# Tuning a minibinder against a glutaredoxin-related protein

The target is a glutaredoxin-related protein, or possibly one domain of it, from a candidate phylum of bacteria. The binder is a helical miniprotein of 91 residues.

Target sequence: MMRVIIYTTPTCRSCGVAKQFLAERGVGFTEYDISKDQKKMVELVSRTGRASVPIIEIDGDFIVGFDKHRLAKKLGLL

Starting binder: MNEEELEIFIKLAKKFRKILKKNPVNDDSDFMILYIDNMIKNAKKKKDVDELVKSLRLLAKVVKDSGYPVDGFDEFEKELKRAIKELRKKQ

Backbone model:
């Protein structure tokens, strides 16, 4: 049972594409808008070393940005 | 609580914001600006200079580690380090 969370902001251009990629492949996910949650922003930047969205968390592992190939591989779709 | 020290670091955060606006790092620039804006807003609300300093240092490290040339960043980093050193002397 895979737990997928996508961290987004309202201005994130590639977040929509990332969500569409997951939805088209039947992957359930929780979207979390971090734009007003500084504590979560600090946590994510600290954990990933990147100040970027989207961040896709899969069973506690983080993929920063939208990379179709990495995401498909991590989700076992390849 | 030292309002004077808090204002020094808020000014530094605003400088960093200006530097990053002039030097878009890629799609990340919007997130970095949002991070700084939330950092300033939270600092004014909580009046917690240590939390503001931690947040500033973290973003500065991300920019430094990114390898992107950011005009004005080296001078900003020196200014931030000096301000932190002065803060620690007063604590």
């Amino acid at each position: 049972m895979m737990r997928v969370i996508i961290y987004t902001t309202p201005t994130c251009r590639s977040c929509g594409v990332a969500k569409q990629f997951l939805a088209e492949r039947g992957v359930g996910f929780t979207e979390y808008d971090i734009s007003k949650d500084q504590k979560k922003m600090v946590e994510l930047v600290s954990r990933t070393g990147r100040a970027s969205v989207p961040i896709i968390e899969i069973d506690g592992d983080f993929i920063v940005g939208f990379d179709k190939h990495r995401l498909a591989k991590k989700l076992g779709l390849l | 609580m030292n309002e004077e020290e808090l204002e020094i670091f808020i000014k530094l955060a605003k400088k960093f914001r200006k530097i990053l606006k002039k030097n878009p790092v890629n799609d990340d620039s919007d997130f970095m600006i949002l991070y700084i804006d939330n950092m300033i807003k939270n600092a004014k609300k909580k009046k917690d200079v240590d939390e503001l300093v931690k947040s500033l240092r973290l973003l500065a490290k991300v920019v430094k580690d990114s390898g992107y040339p950011v005009d004005g960043f080296d001078e900003f980093e020196k200014e931030l380090k000096r301000a932190i050193k002065e803060l620690r002397k007063k604590q």

The site combines a helical face of the target, bearing Q38, M41, V42, V45 and S46, with loop residues that include T9, I34, S35 and the stretch from R50 to V53. The binder meets it with helices 2 and 3.

All structures here are computed, and each mutation's effect is inferred from how the predicted interface scores, with nothing measured. Each mutant is compared with the parent sequence, meaning the best design so far.

## 1. Position 31

The mutation F to R at position 31 has a strongly negative predicted effect. In the parent sequence, this helix 2 ring nestles among target I34, M41, V45, A51, S52 and V53. With arginine, no reliable binding arrangement emerges, probably because this mostly nonpolar pocket offers little to compensate a buried charge.

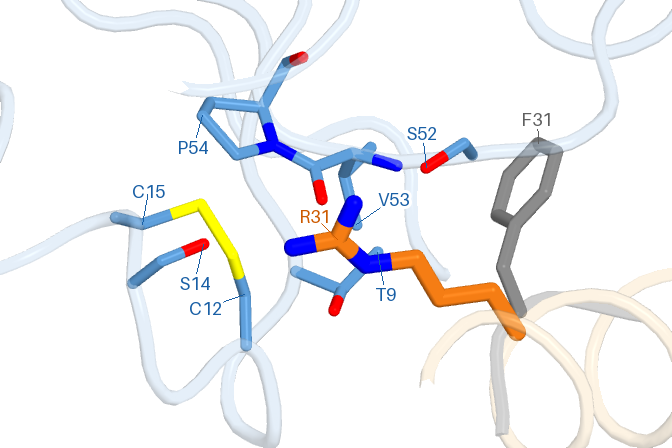
F to R at position 31, laid onto the parent's pose near target T9, C12, S52 and V53, with the old side chain gray, the new one orange and target residues blue. In every panel, a dashed line is a polar contact in that particular model; the text goes by what most predictions agree on, which may be fewer bonds.

## 2. Position 28

Changing D to V at position 28 is disfavored by the calculation. Binder D28, on helix 2, rests against target S52 and hydrogen-bonds to it. Valine's side chain cannot form that bond and only grazes A51 and S52, which may explain the decline. Farther away, binder N42 and S55 lose their hydrogen bonds to target Q38.

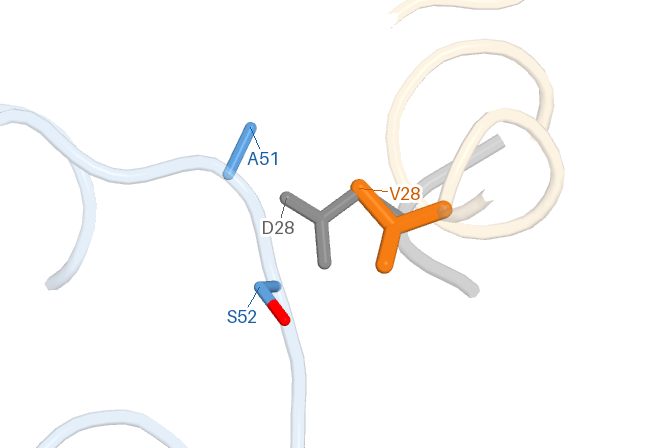
D to V at position 28, with target A51 and S52.

## 3. Positions 34 and 35

This mutant combines L to Y at position 34 with Y to T at position 35, and it scores far below the parent sequence. On helix 2, L34 normally contacts target T9, S35 and M41, while Y35 covers M41, V42 and V45. The mutant cannot be placed on the target with confidence. Crowding at 34 and lost coverage at 35 are both plausible causes, and the pair does not separate them.

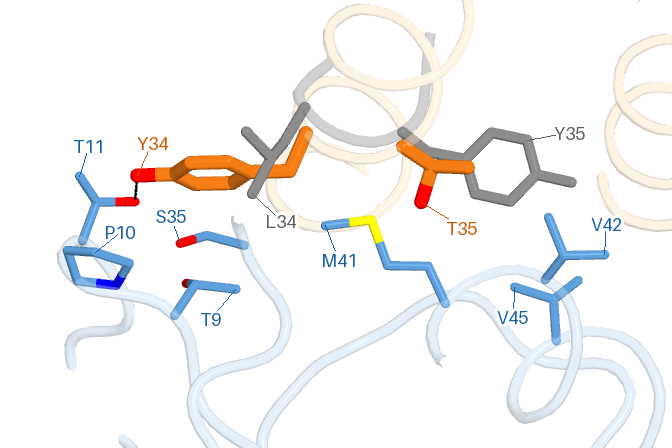
L to Y at position 34 and Y to T at position 35, with target T9, S35, M41, V42 and V45.

## 4. Positions 31 and 58

Pairing F to R at position 31 with L to N at position 58 is predicted to be very harmful. Binder L58, on helix 3, lies against target V42, V45 and S46 in the parent sequence, whereas the mutant has no dependable docking. Since R31 does this alone, we learn little about asparagine at 58.

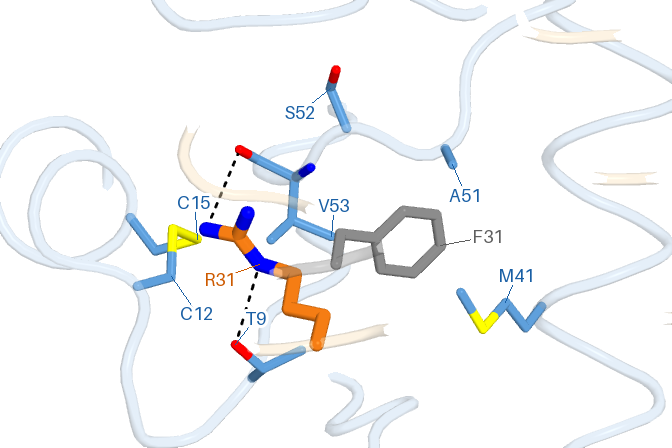
F to R at position 31 in the double mutant, with target M41, A51, S52 and V53.

## 5. Position 35

With Y to E at position 35, the predicted effect is strongly negative. The binder adopts a different pose, in which glutamate merely brushes target T9, T11, S35 and M41. The patch that tyrosine covered, target M41, V42 and V45, is hydrophobic and seems a poor home for a carboxylate.

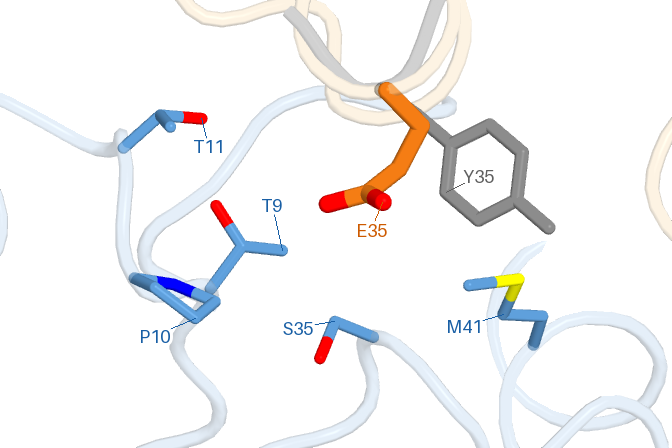
Y to E at position 35, with the old binder laid onto the new pose beside target T9, T11, S35 and M41.

## 6. Positions 62 and 65

The calculation favors V to A at position 62 together with D to R at position 65. Both sit on helix 3. Alanine keeps valine's contact with target R50, and arginine lightly touches target T48 and G49, where aspartate had no lasting contact.

The larger change is on helix 2, where binder D27 now meets target C12 and hydrogen-bonds to the backbone of R13 and S14. Binder N42 and S55 let go of target Q38, so those bonds appear dispensable. The mutations may let the binder settle a little differently, though neither can be credited alone. Both are carried forward in the new parent sequence.

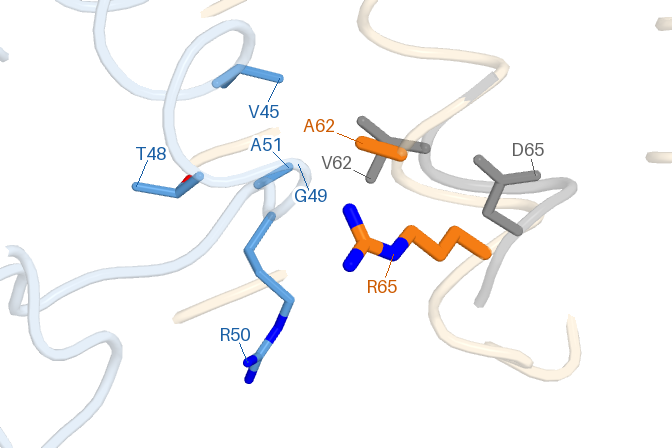
V to A at position 62 and D to R at position 65, with target T48, G49 and R50.

## 7. Position 38

Replacing N with F at position 38 is strongly disfavored. Binder N38, on helix 2, hydrogen-bonds to the backbone of target S35 and lies against target Q38. Phenylalanine touches Q38 and V42 but cannot make that bond.

The interface rearranges: binder D28 and D30 gain hydrogen bonds to the target's V53 backbone and T11, while binder M32, L34 and L58 lose contact with A51, T9 and V42, respectively. The asparagine may be what holds helix 2 in register.

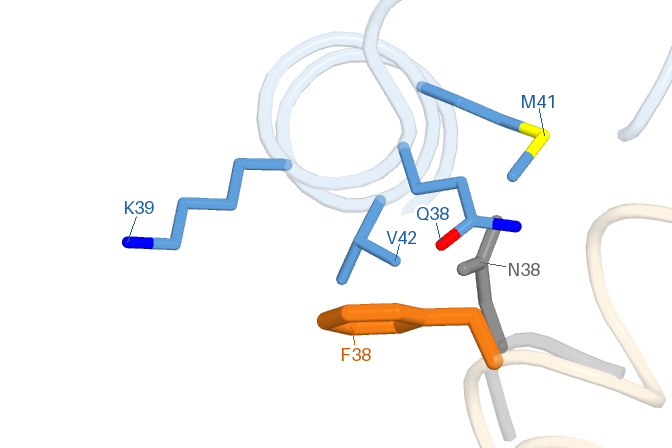
N to F at position 38, with the old binder laid onto the new pose near target Q38, M41 and V42.

## 8. Position 34

A mutant with L to P at position 34 scores below the parent sequence. Leucine leans on target T9 and S35, while proline makes only glancing contact with S35 and M41. Proline also lacks the backbone NH that a helix needs, so it may distort helix 2.

Consistent with this, binder D27 loses its hold on target C12, R13 and S14. New interactions, including a salt bridge from binder D28 to target R13 and backbone bonds to target A51 and V53, do not compensate.

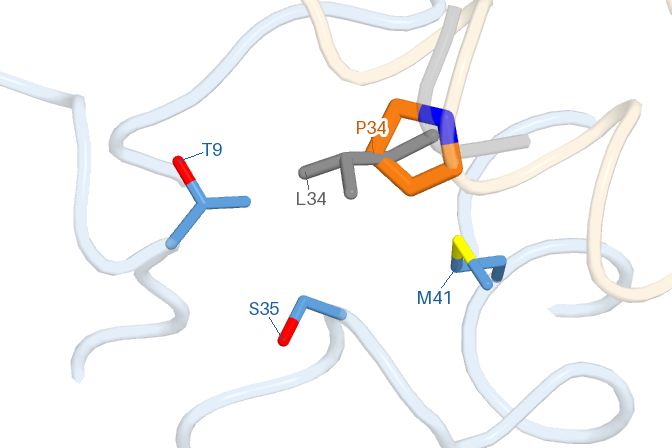
L to P at position 34, with target T9, S35 and M41.

## 9. Position 35

Y to Q at position 35 is predicted to be very harmful. Glutamine keeps contact with target M41 but leaves V42 and V45, and binder F31 also slips off V45. A restored hydrogen bond from binder N42 to target Q38 is no remedy. Glutamine is neutral, so charge alone is unlikely to explain the glutamate result. Both lack the broad ring that covers this patch.

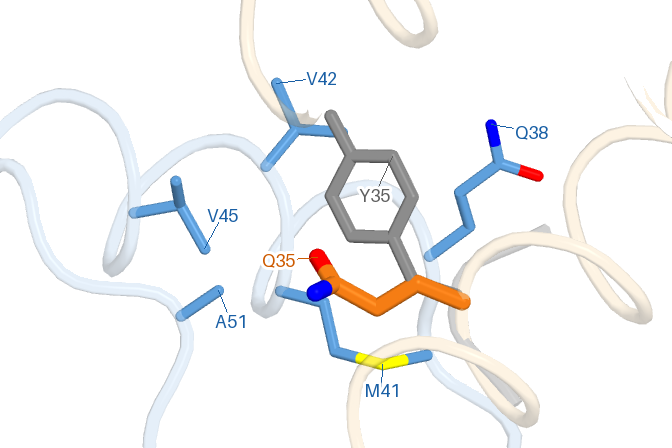
Y to Q at position 35, with target M41, V42 and V45.

## 10. Position 58

The predicted effect of L to T at position 58 is positive. Threonine touches the same target residues as leucine, V42, V45 and S46, so the contacts offer no direct explanation. A shorter side chain may simply fit more comfortably between the two helices. T58 joins A62 and R65 in the parent sequence.

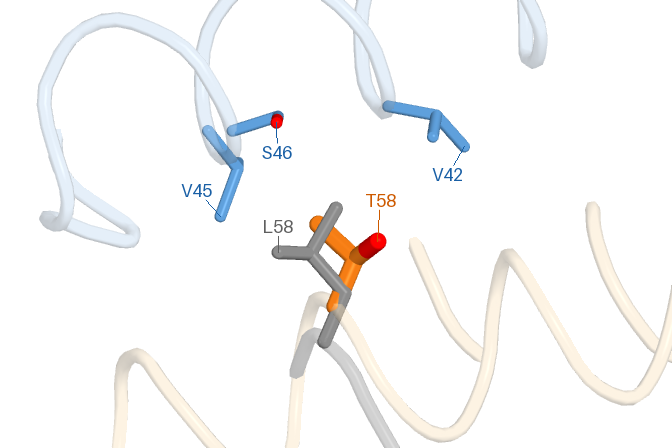
L to T at position 58, with target V42, V45 and S46.

## 11. Positions 28 and 58

Together, D to E at position 28 and T to V at position 58 score about level with the parent sequence. Glutamate still touches target S52 but lacks the hydrogen bond, and valine keeps the contacts with target V42, V45 and S46. Unless the two effects cancel, this suggests that compact shape matters more at 58 than the hydroxyl, and that the S52 bond is not essential. Neither mutation is kept.

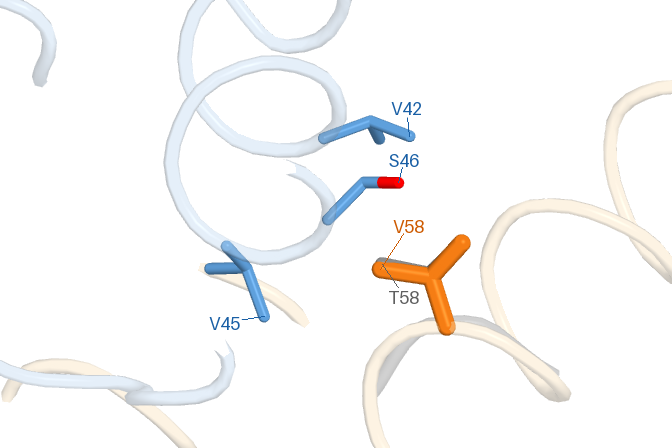
T to V at position 58 in the double mutant, with target V42, V45 and S46.

## 12. Position 42

The calculation disfavors N to E at position 42. On helix 2, asparagine only skims target Q38, and glutamate makes fuller contact. Binder K54 also reaches target V42, and binder S55 regains its bond to Q38. However, binder D27 loses contact with target C12 and R13, including the R13 backbone bond. Gains at one end of the site may come at the expense of the other.

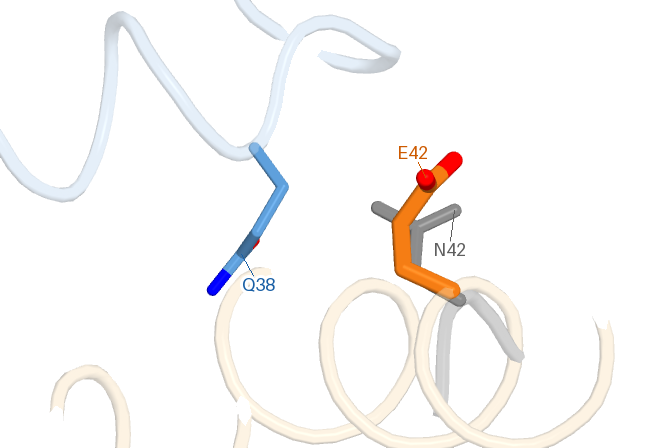
N to E at position 42, with target Q38.

## 13. Position 38

With N to L at position 38, the mutant scores far below the parent sequence. Leucine stays against target Q38 but gives up M41 and the hydrogen bond to the S35 backbone. Much of the rearrangement seen with phenylalanine recurs, and binder R65 ends up near the like-charged target R50. Leucine is close to asparagine in size, which points to the missing polar group as the shared problem.

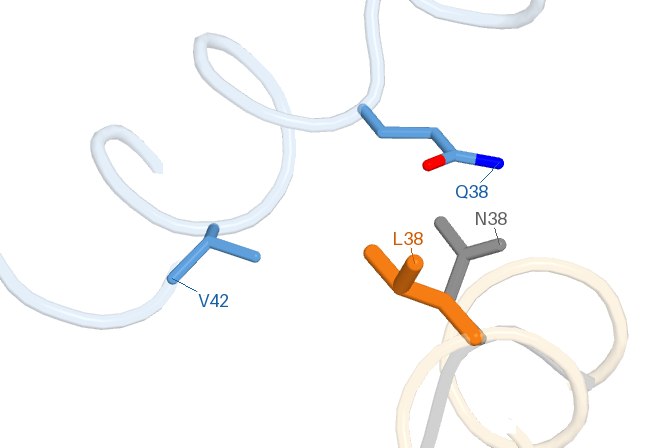
N to L at position 38, with the old binder laid onto the new pose near target Q38 and V42.

## 14. Positions 4 and 81

E to K at position 4, combined with K to E at position 81, has a negative predicted effect. These residues lie on binder helices 1 and 4, and neither has a persistent target contact before or after. The interface contacts do not account for this result.

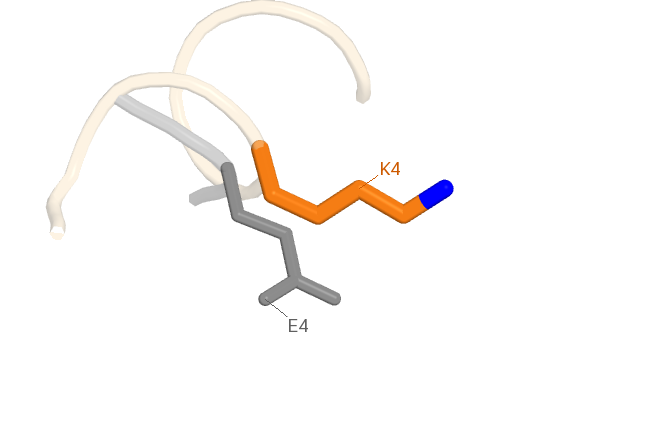
E to K at position 4, with no target residue close enough to be drawn.

## 15. Position 39

Mutating M to Q at position 39 is strongly disfavored by the calculation. This helix 2 residue has little direct contact: methionine grazes target Q38, and glutamine grazes V42. Yet binder L34 leaves target T9, Y35 leaves M41, and N38 loses its bond to the S35 backbone. Binder R65 again approaches target R50. Methionine may support the binder's own packing and thereby position its neighbors.

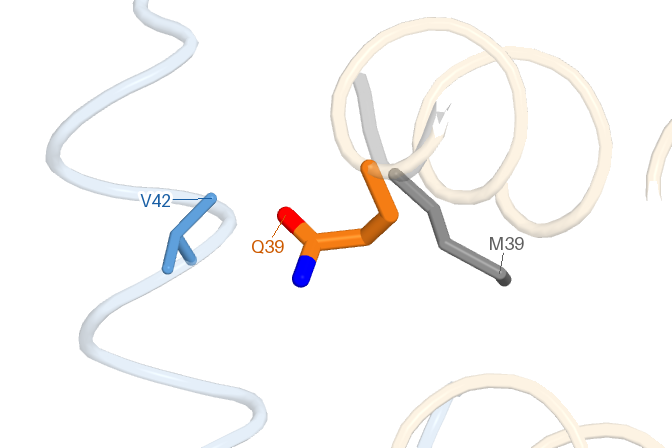
M to Q at position 39, with the old binder laid onto the new pose beside target V42.

## 16. Positions 28 and 32

The combination of D to E at position 28 and M to Q at position 32 is predicted to be harmful. Glutamate trades the hydrogen bond to target S52 for a salt bridge with target R50. On the next turn of helix 2, glutamine makes only slight contact with target A51, where methionine sat snugly. E28 was tolerated alongside V58, so suspicion falls on the lost nonpolar contact at 32, although no mutant isolates it.

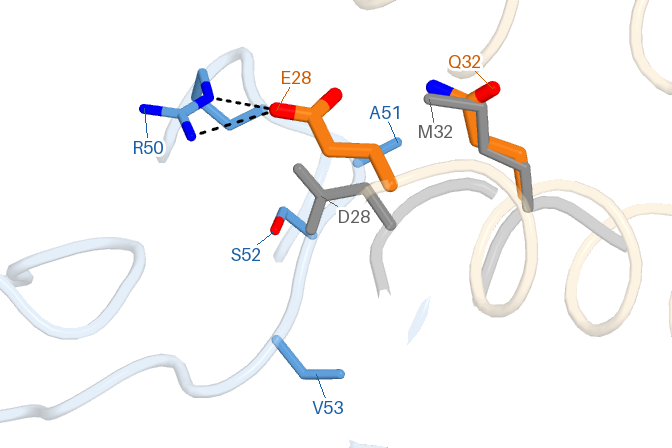
D to E at position 28 and M to Q at position 32, with target R50, A51 and S52.

## 17. Position 31

For F to M at position 31, the predicted effect is strongly negative. Methionine retains target I34, M41, A51 and S52 and reaches I55, but loses V45 and V53. Binder L34, N38 and T58 also lose interactions with target T9, S35 and V42, respectively. Hydrophobicity alone seems insufficient here, and the pocket probably needs the ring's flat, rigid bulk.

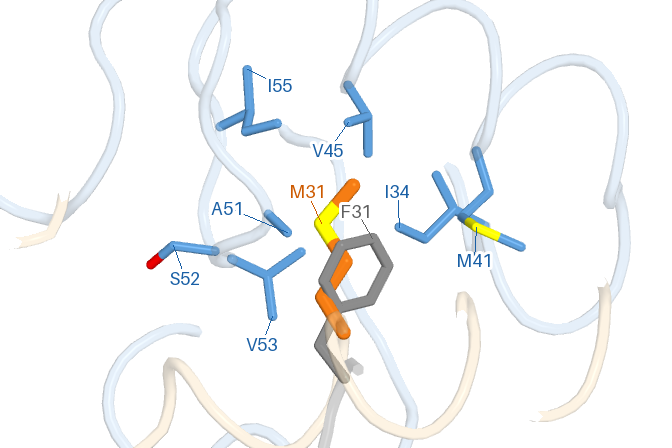
F to M at position 31, with target I34, M41, V45, A51, V53 and I55.

## What this target wants from a binder

The best design is mutant 10, which carries L to T at position 58, V to A at position 62 and D to R at position 65. It scores far above the starting binder, and its interface is predicted with confidence.

Final binder: MNEEELEIFIKLAKKFRKILKKNPVNDDSDFMILYIDNMIKNAKKKKDVDELVKSLRTLAKAVKRSGYPVDGFDEFEKELKRAIKELRKKQ

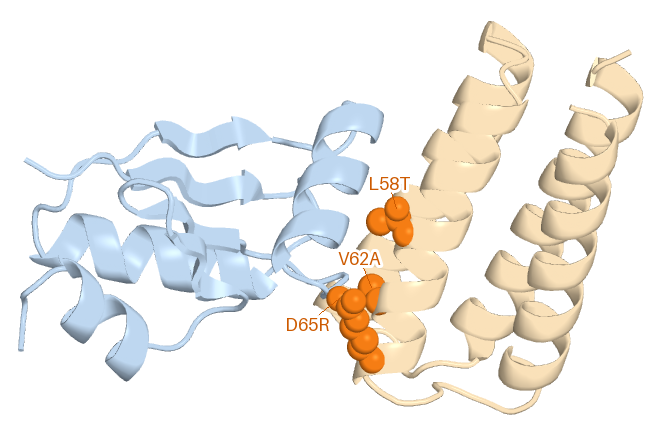
The whole final complex, with the target pale blue, the binder pale orange and the side chains that differ from the start shown as orange spheres.

The predictions favor an interface carried by helix 2. It needs aromatic rings at binder positions 31 and 35, with F31 filling the pocket between target I34, M41, V45 and V53, and Y35 covering M41, V42 and V45. Binder N38 supplies a small amide that bonds to the target's S35 backbone. Nonpolar L34 and M39, and probably M32, are worth keeping in support.

At the edge of the site, the calculations prefer an acidic residue at binder position 28 to valine. Binder D27, bonded to the backbone of target R13 and S14, accompanies the better designs, though it is never mutated directly. On helix 3, the predictions favor compact threonine, or apparently valine, at 58, and A62 with R65 as a pair.

They disfavor replacing either ring with a flexible or charged side chain, putting a hydrophobic residue at 38, or introducing proline at 34 or glutamate at 42. Above all, new contacts are not predicted to pay off when they disturb the central packing or the backbone hydrogen bonds around it.